# Reading an antibody interface on a BolA family protein

The target was a BolA family transcriptional regulator from Pseudomonadota, or possibly one domain of it: MTPDQVKTLIETGLPDAQVSVTGGEGHFEARVISEAFAGQSRIKRHQMVNATVMNEITSGTLHALSIRTFTPEEADKNAS

The starting binder was an antibody Fv: VH: QVQLQESGPGLVKPSQTLSLTCSFSGFSLDEYIMILGWIRQPSGKGLEWLAYIFFFDKKFYNPSLKSRLTISKDTSKNQVSLKITSVTAADTAVYFCARREHPGLDYWGQGTLVTVSS VL: DIQMTQSTSSLSASVGDRVTITCRASQRIDKVVAWYQQKPGKAVKLLISYASRLQSGVPSRFSGSGSGTDYTLTISSLQQEDFATYFCQQLYGKPPTFGQGTKLEIK

Predicted structure:
């Protein structure tokens, strides 16, 4: 499984999102920017992203995914 | 137990506004990635998506129809609505609502026929 | 817009046949393709997502494959209940466009 494949899964599950993914060999880090995160807790945001890749987690092709989530406003502040 | 059902006017005259309602059960729109959309199919033709709406009220419209479409939701009634203004015979079709979970439209309504005729 | 082309509008086949339906995208869509079954008077049914992911409750005789621009739906041994119209959809771009459909008929 490649970073581009992980990126595509997240973007199709969260169609408004801007996504970057790094890593390989089943271990990935994702940076996800979406308006959907506004008003959502960190735990809820994590759940939203994991839902996009749940099949891959369950099948074992995705072993670990480290997730950082931002609204567009938060991303601008943090110099994404 | 997920169900979606479309309701509409059946017959609409040219230049009027077509209003459609999708009533659903077995899930809630306030679930964090729930997206509902509208698709239509003219008789003997292919499928054309029209619009979809996210639980956080973000909306996307087919660019070729954008000026005539309005999608909205009523979370308390488990309903999503579509309006199409200034209808013509080209808007005669079966209209479907469907749920997009990931990545696909996993549940569809049965469809409702709308005929535009004088 | 990304165009999805199903070059065959109609196929004739017999029960027990292996059937392949193809769909071509106008650009690469990274396997973000769904396949649907449509029968008159019934709700449209999702068969395959992400090019090859079989939906729960869909018989194992259905399979999907492909990459880049070329995708296929295969029915390994056609059953009576499989006579229907099949269409693909890309969900990679906006708008998420459909193929024109392929009607599978009894030979």
């Amino acid at each position: 499984m490649t970073p581009d494949q992980v990126k595509t899964l997240i973007e199709t599950g969260l169609p408004d999102a801007q996504v970057s993914v790094t890593g390989g060999e089943g271990h990935f880090e994702a940076r996800v920017i979406s308006e959907a995160f506004a008003g959502q807790s960190r735990i809820k945001r994590h759940q939203m992203v994991n839902a996009t890749v749940m099949n891959e987690i369950t099948s074992g092709t995705l072993h670990a995914l480290s997730i950082r989530t931002f609204t567009p406003e938060e991303a601008d502040k943090n110099a994404s | 137990q997920v169900q979606l059902q479309e309701s509409g006017p059946g017959l609409v005259k040219p230049s009027q506004t077509l209003s459609l309602t999708c009533s659903f059960s077995g899930f809630s729109l306030d679930e964090y990635i729930m997206i509902l959309g509208w698709i239509r199919q003219p008789s003997g033709k292919g499928l054309e998506w029209l619009a979809y709406i996210f639980f956080f009220d973000k909306k996307f419209y087919n660019p070729s129809l954008k000026s005539r479409l309005t999608i909205s939701k009523d979370t308390s009634k488990n309903q999503v609505s579509l309006k199409i203004t200034s209808v013509t015979a080209a808007d005669t079709a079966v209209y479907f609502c469907a749920r997009r979970e990931h990545p696909g439209l996993d549940y569809w309504g049965q469809g409702t026929l709308v005929t535009v005729s004088s | 817009d990304i165009q999805m082309t199903q070059s065959t509008s109609s196929l004739s086949a017999s029960v027990g046949d292996r059937v392949t339906i193809t769909c071509r995208a106008s650009q690469r869509i990274d396997k973000v393709v769904a396949w649907y079954q449509q029968k008159p008077g019934k709700a449209v049914k999702l068969l395959i997502s992400y090019a090859s992911r079989l939906q729960s409750g869909v018989p194992s005789r259905f399979s999907g494959s492909g990459s880049g621009t070329d995708y296929t739906l295969t029915i390994s041994s056609l059953q009576q209940e499989d006579f229907a119209t099949y269409f693909c959809q890309q969900l990679y771009g906006k708008p998420p466009t459909f193929g024109q459909g392929t009607k599978l008929e009894i030979k």

The site ran from the target's helical Leu9, Thr12 and Gly13 into a loop at Leu14, Pro15 and Asp16. It also took in Glu35, Ala36 and residues from Lys44 to Glu56. Numbering is sequential along each chain, and antibody residues are marked heavy-chain or light-chain, while unmarked residues belong to the target. Every structure and outcome here was predicted computationally, with no experimental test.

## Heavy-chain Tyr32, Arg100 and CDR-L2

The first variant combined heavy-chain Tyr32→Asp with light-chain Tyr50→Lys and Arg53→Lys. The heavy-chain tyrosine had rested against Lys44, Met48 and Ala51, and the light-chain tyrosine against Leu9. The arginine had touched Asn55 and formed a salt bridge with Glu56. Predicted binding was greatly reduced relative to the start. The antibody could not be placed reliably, perhaps because charged groups made poor partners for methionine and leucine.

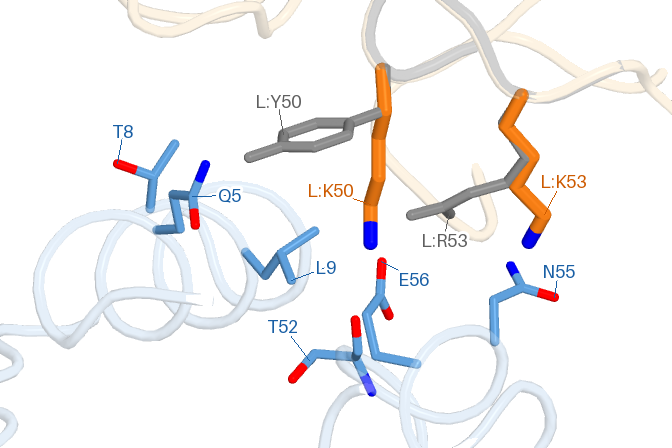
Light-chain Tyr50→Lys and Arg53→Lys are overlaid on the earlier pose, with old side chains gray, new ones orange, and target residues including Leu9 and Glu56 blue. In every panel, a dashed line is a polar contact in that particular model; the discussion ignores those that don't recur across predictions.

Heavy-chain Tyr32→Arg and Arg100→Gln replaced the ring beside Met48 and an arginine that hydrogen-bonded to the Thr12 backbone. The modelled interaction became far weaker, with no dependable pose. Glutamine may have been too short to reach that backbone.

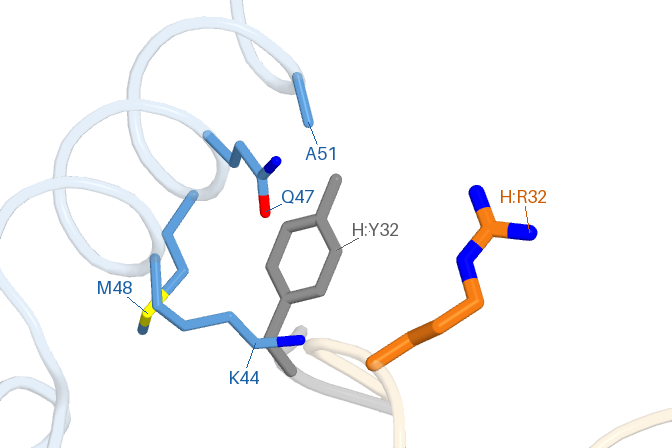
Heavy-chain Tyr32→Arg is overlaid beside Lys44, Met48 and Ala51.

The same contacts were at stake in heavy-chain Tyr32→Phe and Arg100→Ile. The calculation strongly disfavored this pair. Phenylalanine preserved the ring, so suspicion fell on isoleucine, whose side chain cannot donate a hydrogen bond, although the missing tyrosine hydroxyl could also have mattered.

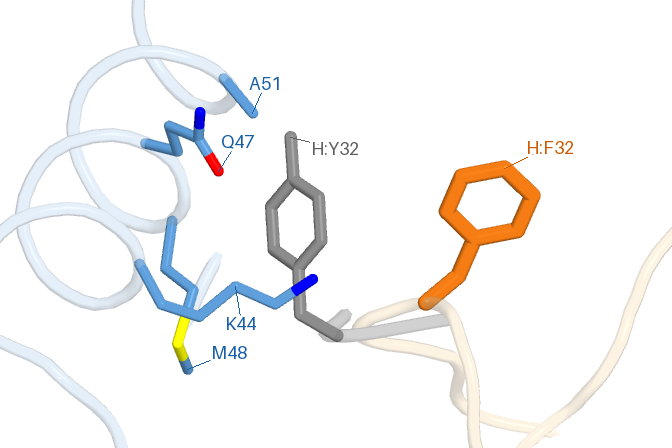
Heavy-chain Tyr32→Phe is overlaid near Lys44, Gln47 and Met48.

Heavy-chain Arg100→Phe and light-chain Arg53→Ser exchanged the arginines that had engaged Thr12 and Glu56. Predicted affinity decreased sharply, and the start remained the best design so far. Losing both polar anchors plausibly left the antibody without a clear orientation.

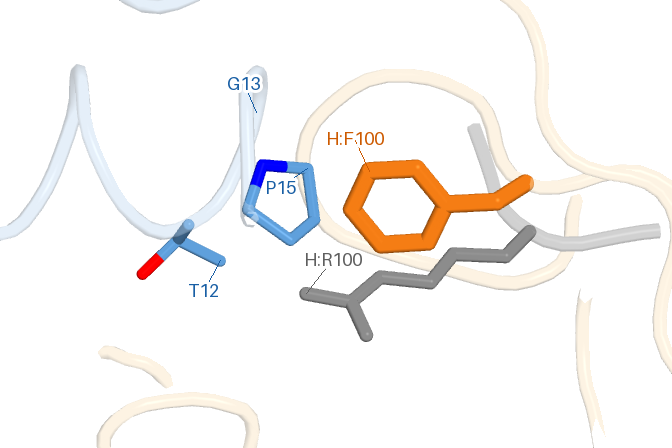
Heavy-chain Arg100→Phe appears with Thr12, Gly13 and Pro15.

## CDR-H2 and the light-chain edge

Heavy-chain Phe56→Tyr came with light-chain Lys94→Ala. The phenylalanine had lain against Glu35 and Ala36, while the lysine had touched Pro15 and hydrogen-bonded to its backbone. Predicted binding improved, and both mutations were carried forward.

In a shifted pose, the tyrosine met Ala36 and Met48, and the alanine made no lasting contact. Heavy-chain Ile33 gained Gln47 and Ala51, and heavy-chain Phe55 reached Lys44. Meanwhile, heavy-chain Ile35 left Pro15, and heavy-chain Lys58 lost Asp16 and its salt bridge to Glu35. Broader packing around Met48 may have outweighed these losses.

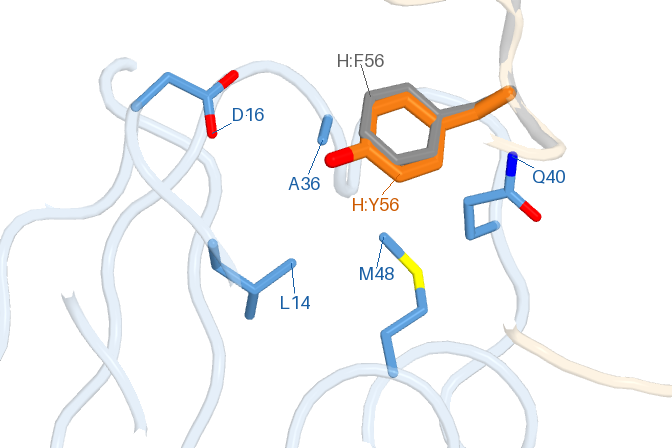
Heavy-chain Phe56→Tyr is superimposed among Asp16, Ala36 and Met48.

On that background, heavy-chain Tyr56→Phe joined heavy-chain Lys59→Ile and light-chain Ile29→Val. Only the tyrosine had steadily touched the target, at Ala36 and Met48. The combination was expected to hurt binding badly. No trustworthy pose emerged to explain why such modest changes at the interface cost so much.

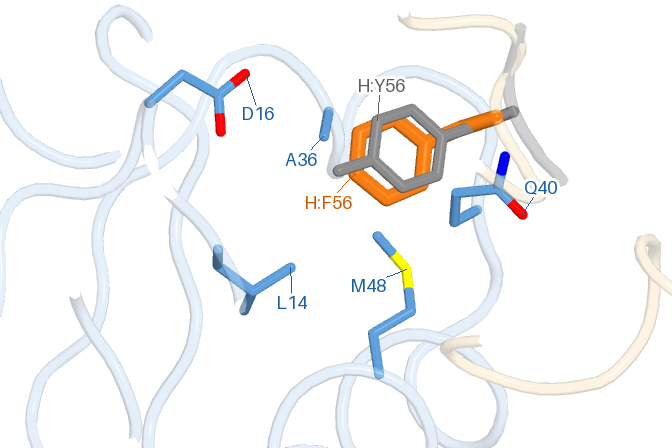
Heavy-chain Tyr56→Phe is overlaid beside Ala36, Gln40 and Met48.

Light-chain Val32→His and Arg53→Asn altered a valine that grazed Thr8 and Thr12 and the arginine paired with Glu56. Predicted binding fell far below that of the best design so far. Neutral asparagine could not preserve the salt bridge, and histidine may have crowded the helix.

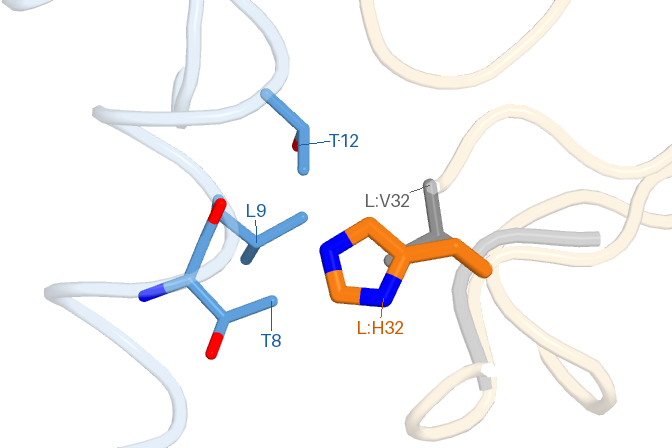
Light-chain Val32→His is overlaid next to Thr8, Leu9 and Thr12.

Heavy-chain Phe54→Asn and Tyr56→Phe changed the ring on Pro15 and the ring against Ala36 and Met48. The modelled interaction weakened greatly. Aromatic faces pack well against proline, so a small polar amide was probably a poor substitute, though its effect was not isolated.

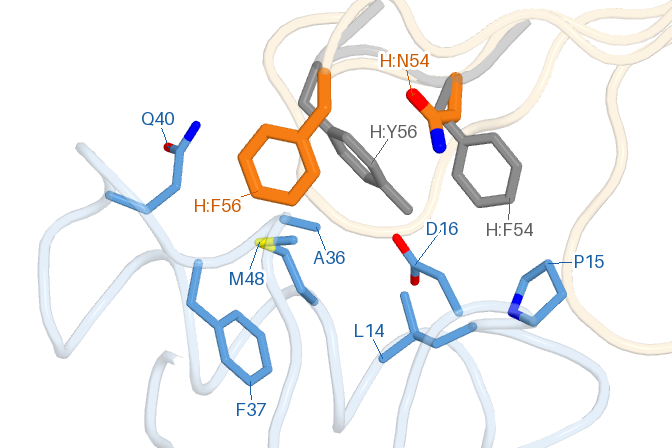
Heavy-chain Phe54→Asn and Tyr56→Phe are overlaid around Pro15, Ala36 and Met48.

## CDR-H3 and the helical faces

Heavy-chain His102→Asn was paired with light-chain Arg53→Ser, at the Glu56 salt bridge. The histidine had nestled among Leu9, Thr12, Gly13 and Thr52, hydrogen-bonding to Thr12 and to the backbones of Leu9 and Gly13. A large decrease in predicted affinity followed. Asparagine can form hydrogen bonds but may not have filled the ring's space, and serine offered no charge.

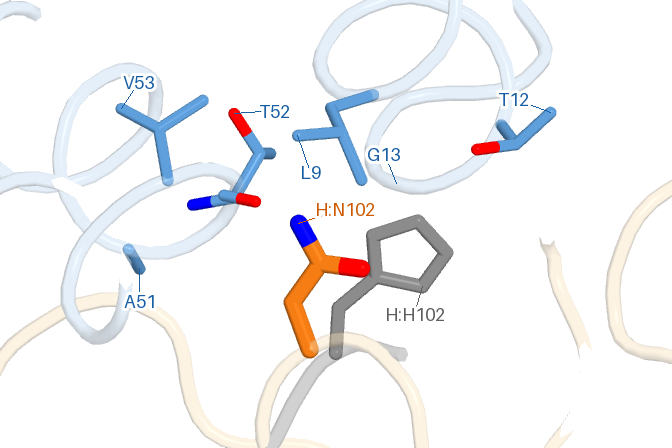
Heavy-chain His102→Asn is overlaid among Leu9, Thr12, Gly13 and Thr52.

Another variant carried heavy-chain Phe55→Met and Glu101→His with light-chain Tyr50→Ile. The phenylalanine had contacted Gln40, Lys44 and Met48, the glutamate had brushed Met54 and Asn55, and the tyrosine had covered Leu9. This set was heavily disfavored by the calculation. Both rings gave way to hydrophobic residues, suggesting that shape mattered, unless the added histidine was responsible.

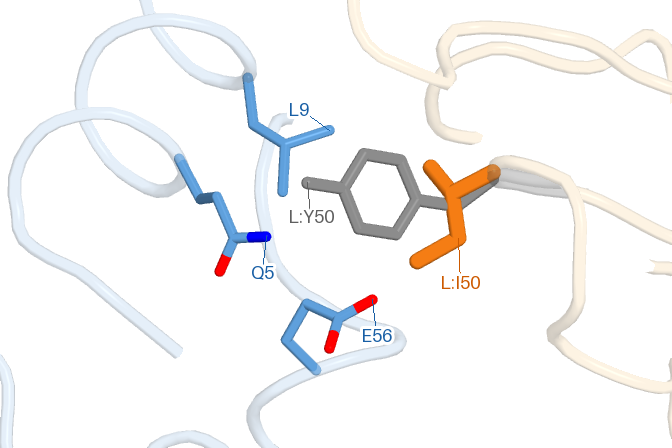
Light-chain Tyr50→Ile is overlaid near Gln5, Leu9 and Glu56.

Heavy-chain Ile33→Thr and light-chain Tyr92→Asp affected separate patches. The isoleucine had sat against Lys44, Gln47, Met48 and Ala51, and the tyrosine against Thr8 and Thr12. Predicted binding was much reduced. The smaller, more polar replacements probably buried less surface and cost more to withdraw from water.

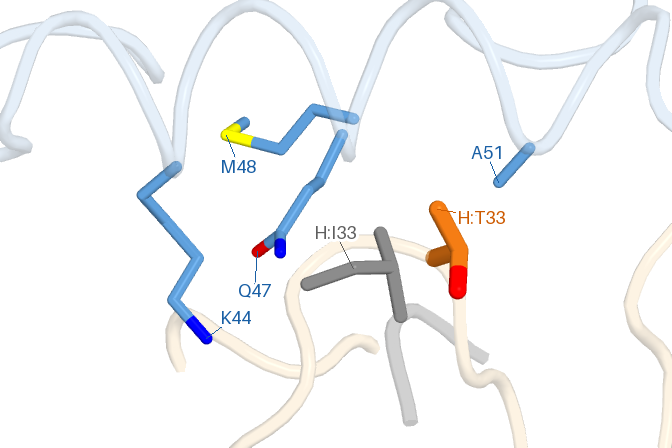
Heavy-chain Ile33→Thr is overlaid against Lys44, Gln47, Met48 and Ala51.

Heavy-chain His102→Pro accompanied light-chain Ser49→Glu and Tyr50→Gln. The histidine and tyrosine had both engaged Leu9, while the framework serine had just reached Asn55. The modelled interaction grew much weaker. Proline cannot reproduce histidine's hydrogen bonds, and the added glutamate might have been repelled by Glu56.

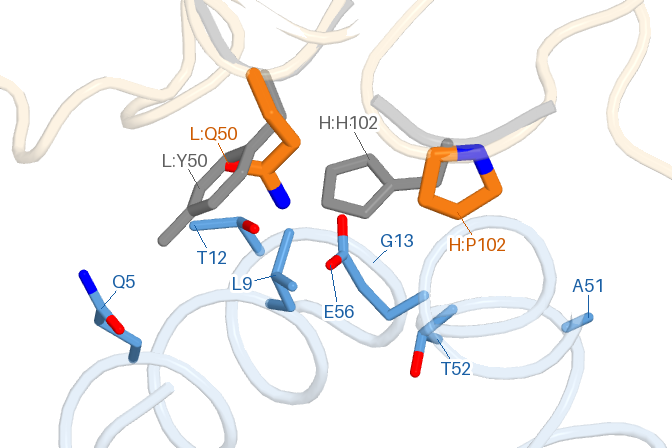
Heavy-chain His102→Pro and light-chain Tyr50→Gln are overlaid around Leu9, Thr52 and Glu56.

Within CDR-H3 alone, heavy-chain His102→Arg and Pro103→Ser replaced the hydrogen-bonding ring and a proline resting on Leu9. Together they were expected to hurt binding severely. Arginine may have been too long for the histidine's niche, while serine could have loosened the loop.

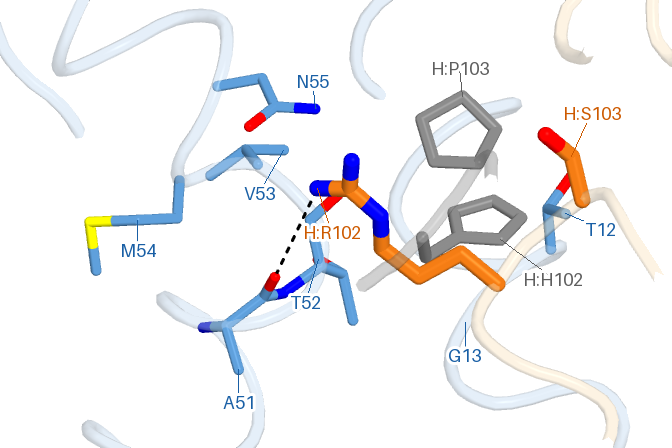
Heavy-chain His102→Arg and Pro103→Ser appear with Thr12, Gly13 and Thr52.

Heavy-chain Ile35→His and light-chain Tyr50→Thr changed a glancing contact with Gly13 and the aromatic cover over Leu9. Predicted affinity dropped steeply, perhaps because threonine was too short to cover the leucine. As with the other losing variants, the pose was too uncertain to assign new contacts.

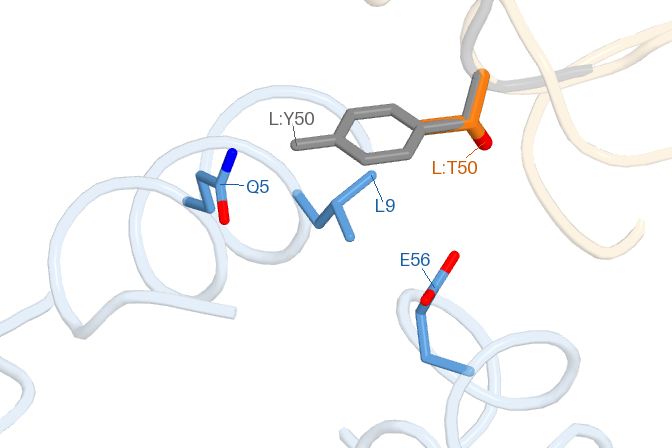
Light-chain Tyr50→Thr is overlaid beside Gln5, Leu9 and Glu56.

## The loops around Thr12 and Pro15

Heavy-chain Tyr56→Phe and Pro103→Ala altered the ring touching Ala36 and Met48 and the proline on Leu9. The calculation favored this variant, which became the best design so far.

The pose shifted, placing the phenylalanine against Asp16, Glu35 and Ala36, with the alanine skimming Thr12. Heavy-chain Ile35 regained Pro15, heavy-chain Phe55 met Ala36, and heavy-chain His102 hydrogen-bonded to the Thr52 backbone. Heavy-chain Ile33 left Gln47 and Ala51, and the backbone of heavy-chain Asp30 lost a hydrogen bond to Lys44. The same return to phenylalanine had appeared in strongly disfavored variants, so the accompanying mutations evidently mattered. Here, removing proline may have let CDR-H3 settle more comfortably.

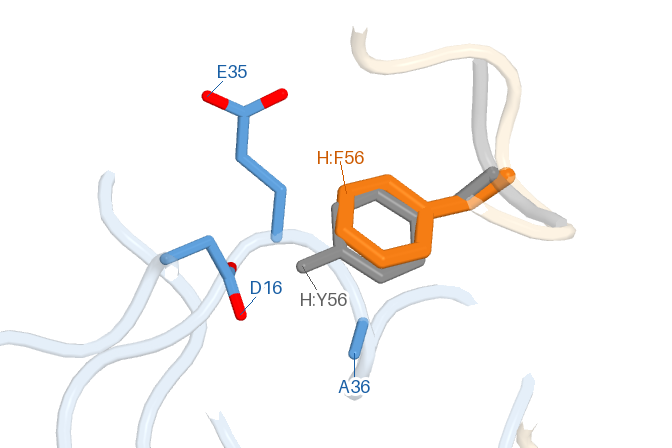
Heavy-chain Tyr56→Phe is superimposed beside Asp16, Glu35 and Ala36.

Heavy-chain Arg100→Trp and His102→Leu were then combined with light-chain Tyr50→Ile. The arginine had touched Pro15 and hydrogen-bonded to the Thr12 backbone, the histidine had bonded to the Leu9 and Thr52 backbones, and the tyrosine had leaned on Leu9. Predicted binding was drastically reduced, with no reliable placement. Hydrophobic bulk apparently could not stand in for well-aimed polar groups.

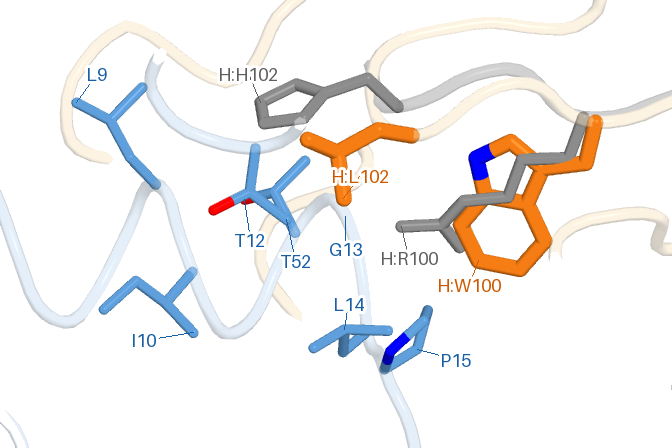
Heavy-chain Arg100→Trp and His102→Leu are overlaid among Leu9, Thr12, Pro15 and Thr52.

Light-chain Ile29→Val, Ala94→Lys and Pro95→Thr changed residues with no persistent target contact. The modelled interaction became stronger, and all three were kept. None of the replacements steadily touched the target either, so direct contacts did not explain the gain. An effect on loop shape was one possibility.

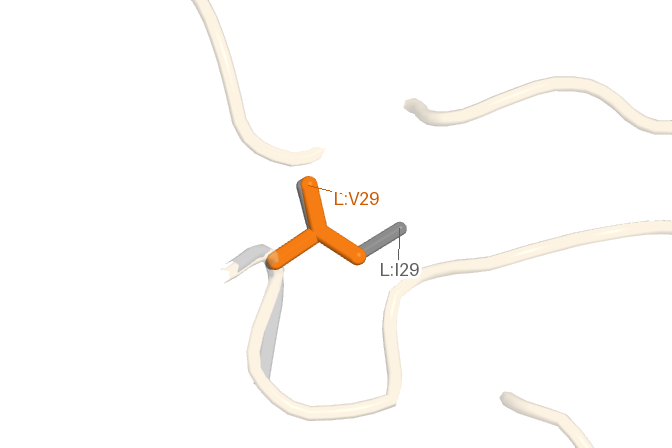
Light-chain Ile29→Val is shown with no target residue near enough to draw.

## The whole interface

That variant was the best overall: VH: QVQLQESGPGLVKPSQTLSLTCSFSGFSLDEYIMILGWIRQPSGKGLEWLAYIFFFDKKFYNPSLKSRLTISKDTSKNQVSLKITSVTAADTAVYFCARREHAGLDYWGQGTLVTVSS VL: DIQMTQSTSSLSASVGDRVTITCRASQRVDKVVAWYQQKPGKAVKLLISYASRLQSGVPSRFSGSGSGTDYTLTISSLQQEDFATYFCQQLYGKTPTFGQGTKLEIK

Its predicted binding was greatly improved over the start, and its interface was modelled with confidence. Because heavy-chain Phe56 and light-chain Lys94 had been restored, it differed only by heavy-chain Pro103→Ala and light-chain Ile29→Val and Pro95→Thr.

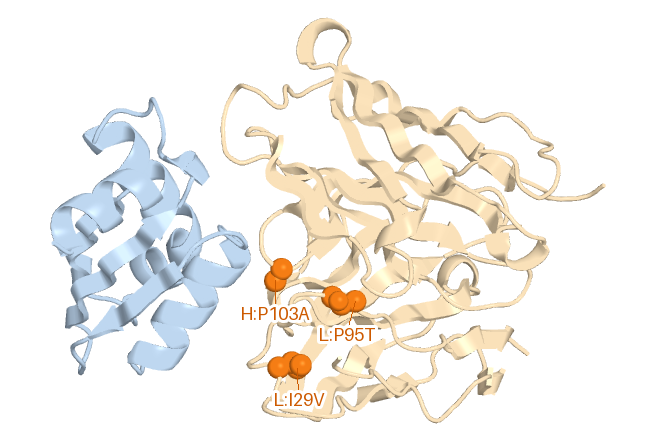
The final complex shows the target in pale blue, the antibody in pale orange, and side chains differing from the start as orange spheres.

Since mutations always came in groups, the preferences of single positions remain inferences. The predictions favored a polar center that gripped the target's backbone: a long hydrogen-bond donor at heavy-chain Arg100 for Thr12, and a compact polar ring at heavy-chain His102 between Leu9 and Thr52.

Around that center, they favored aromatic packing, with heavy-chain Phe54 and Phe60 on Pro15 and Asp16, heavy-chain Phe55 and Phe56 on Ala36, light-chain Tyr50 on Leu9, and light-chain Tyr92 on Thr8. Branched hydrophobic side chains filled in, with heavy-chain Ile33 on Met48, heavy-chain Ile35 on Pro15 and light-chain Val32 on Thr12. Positive charges at heavy-chain Lys58 and light-chain Arg53 complemented Glu35 and Glu56.

The calculations argued against replacing the backbone-binding residues, disturbing the Glu56 salt bridge, or trading packing rings for charged or nonaromatic side chains. The favored variants kept those features and changed the loop residues around them.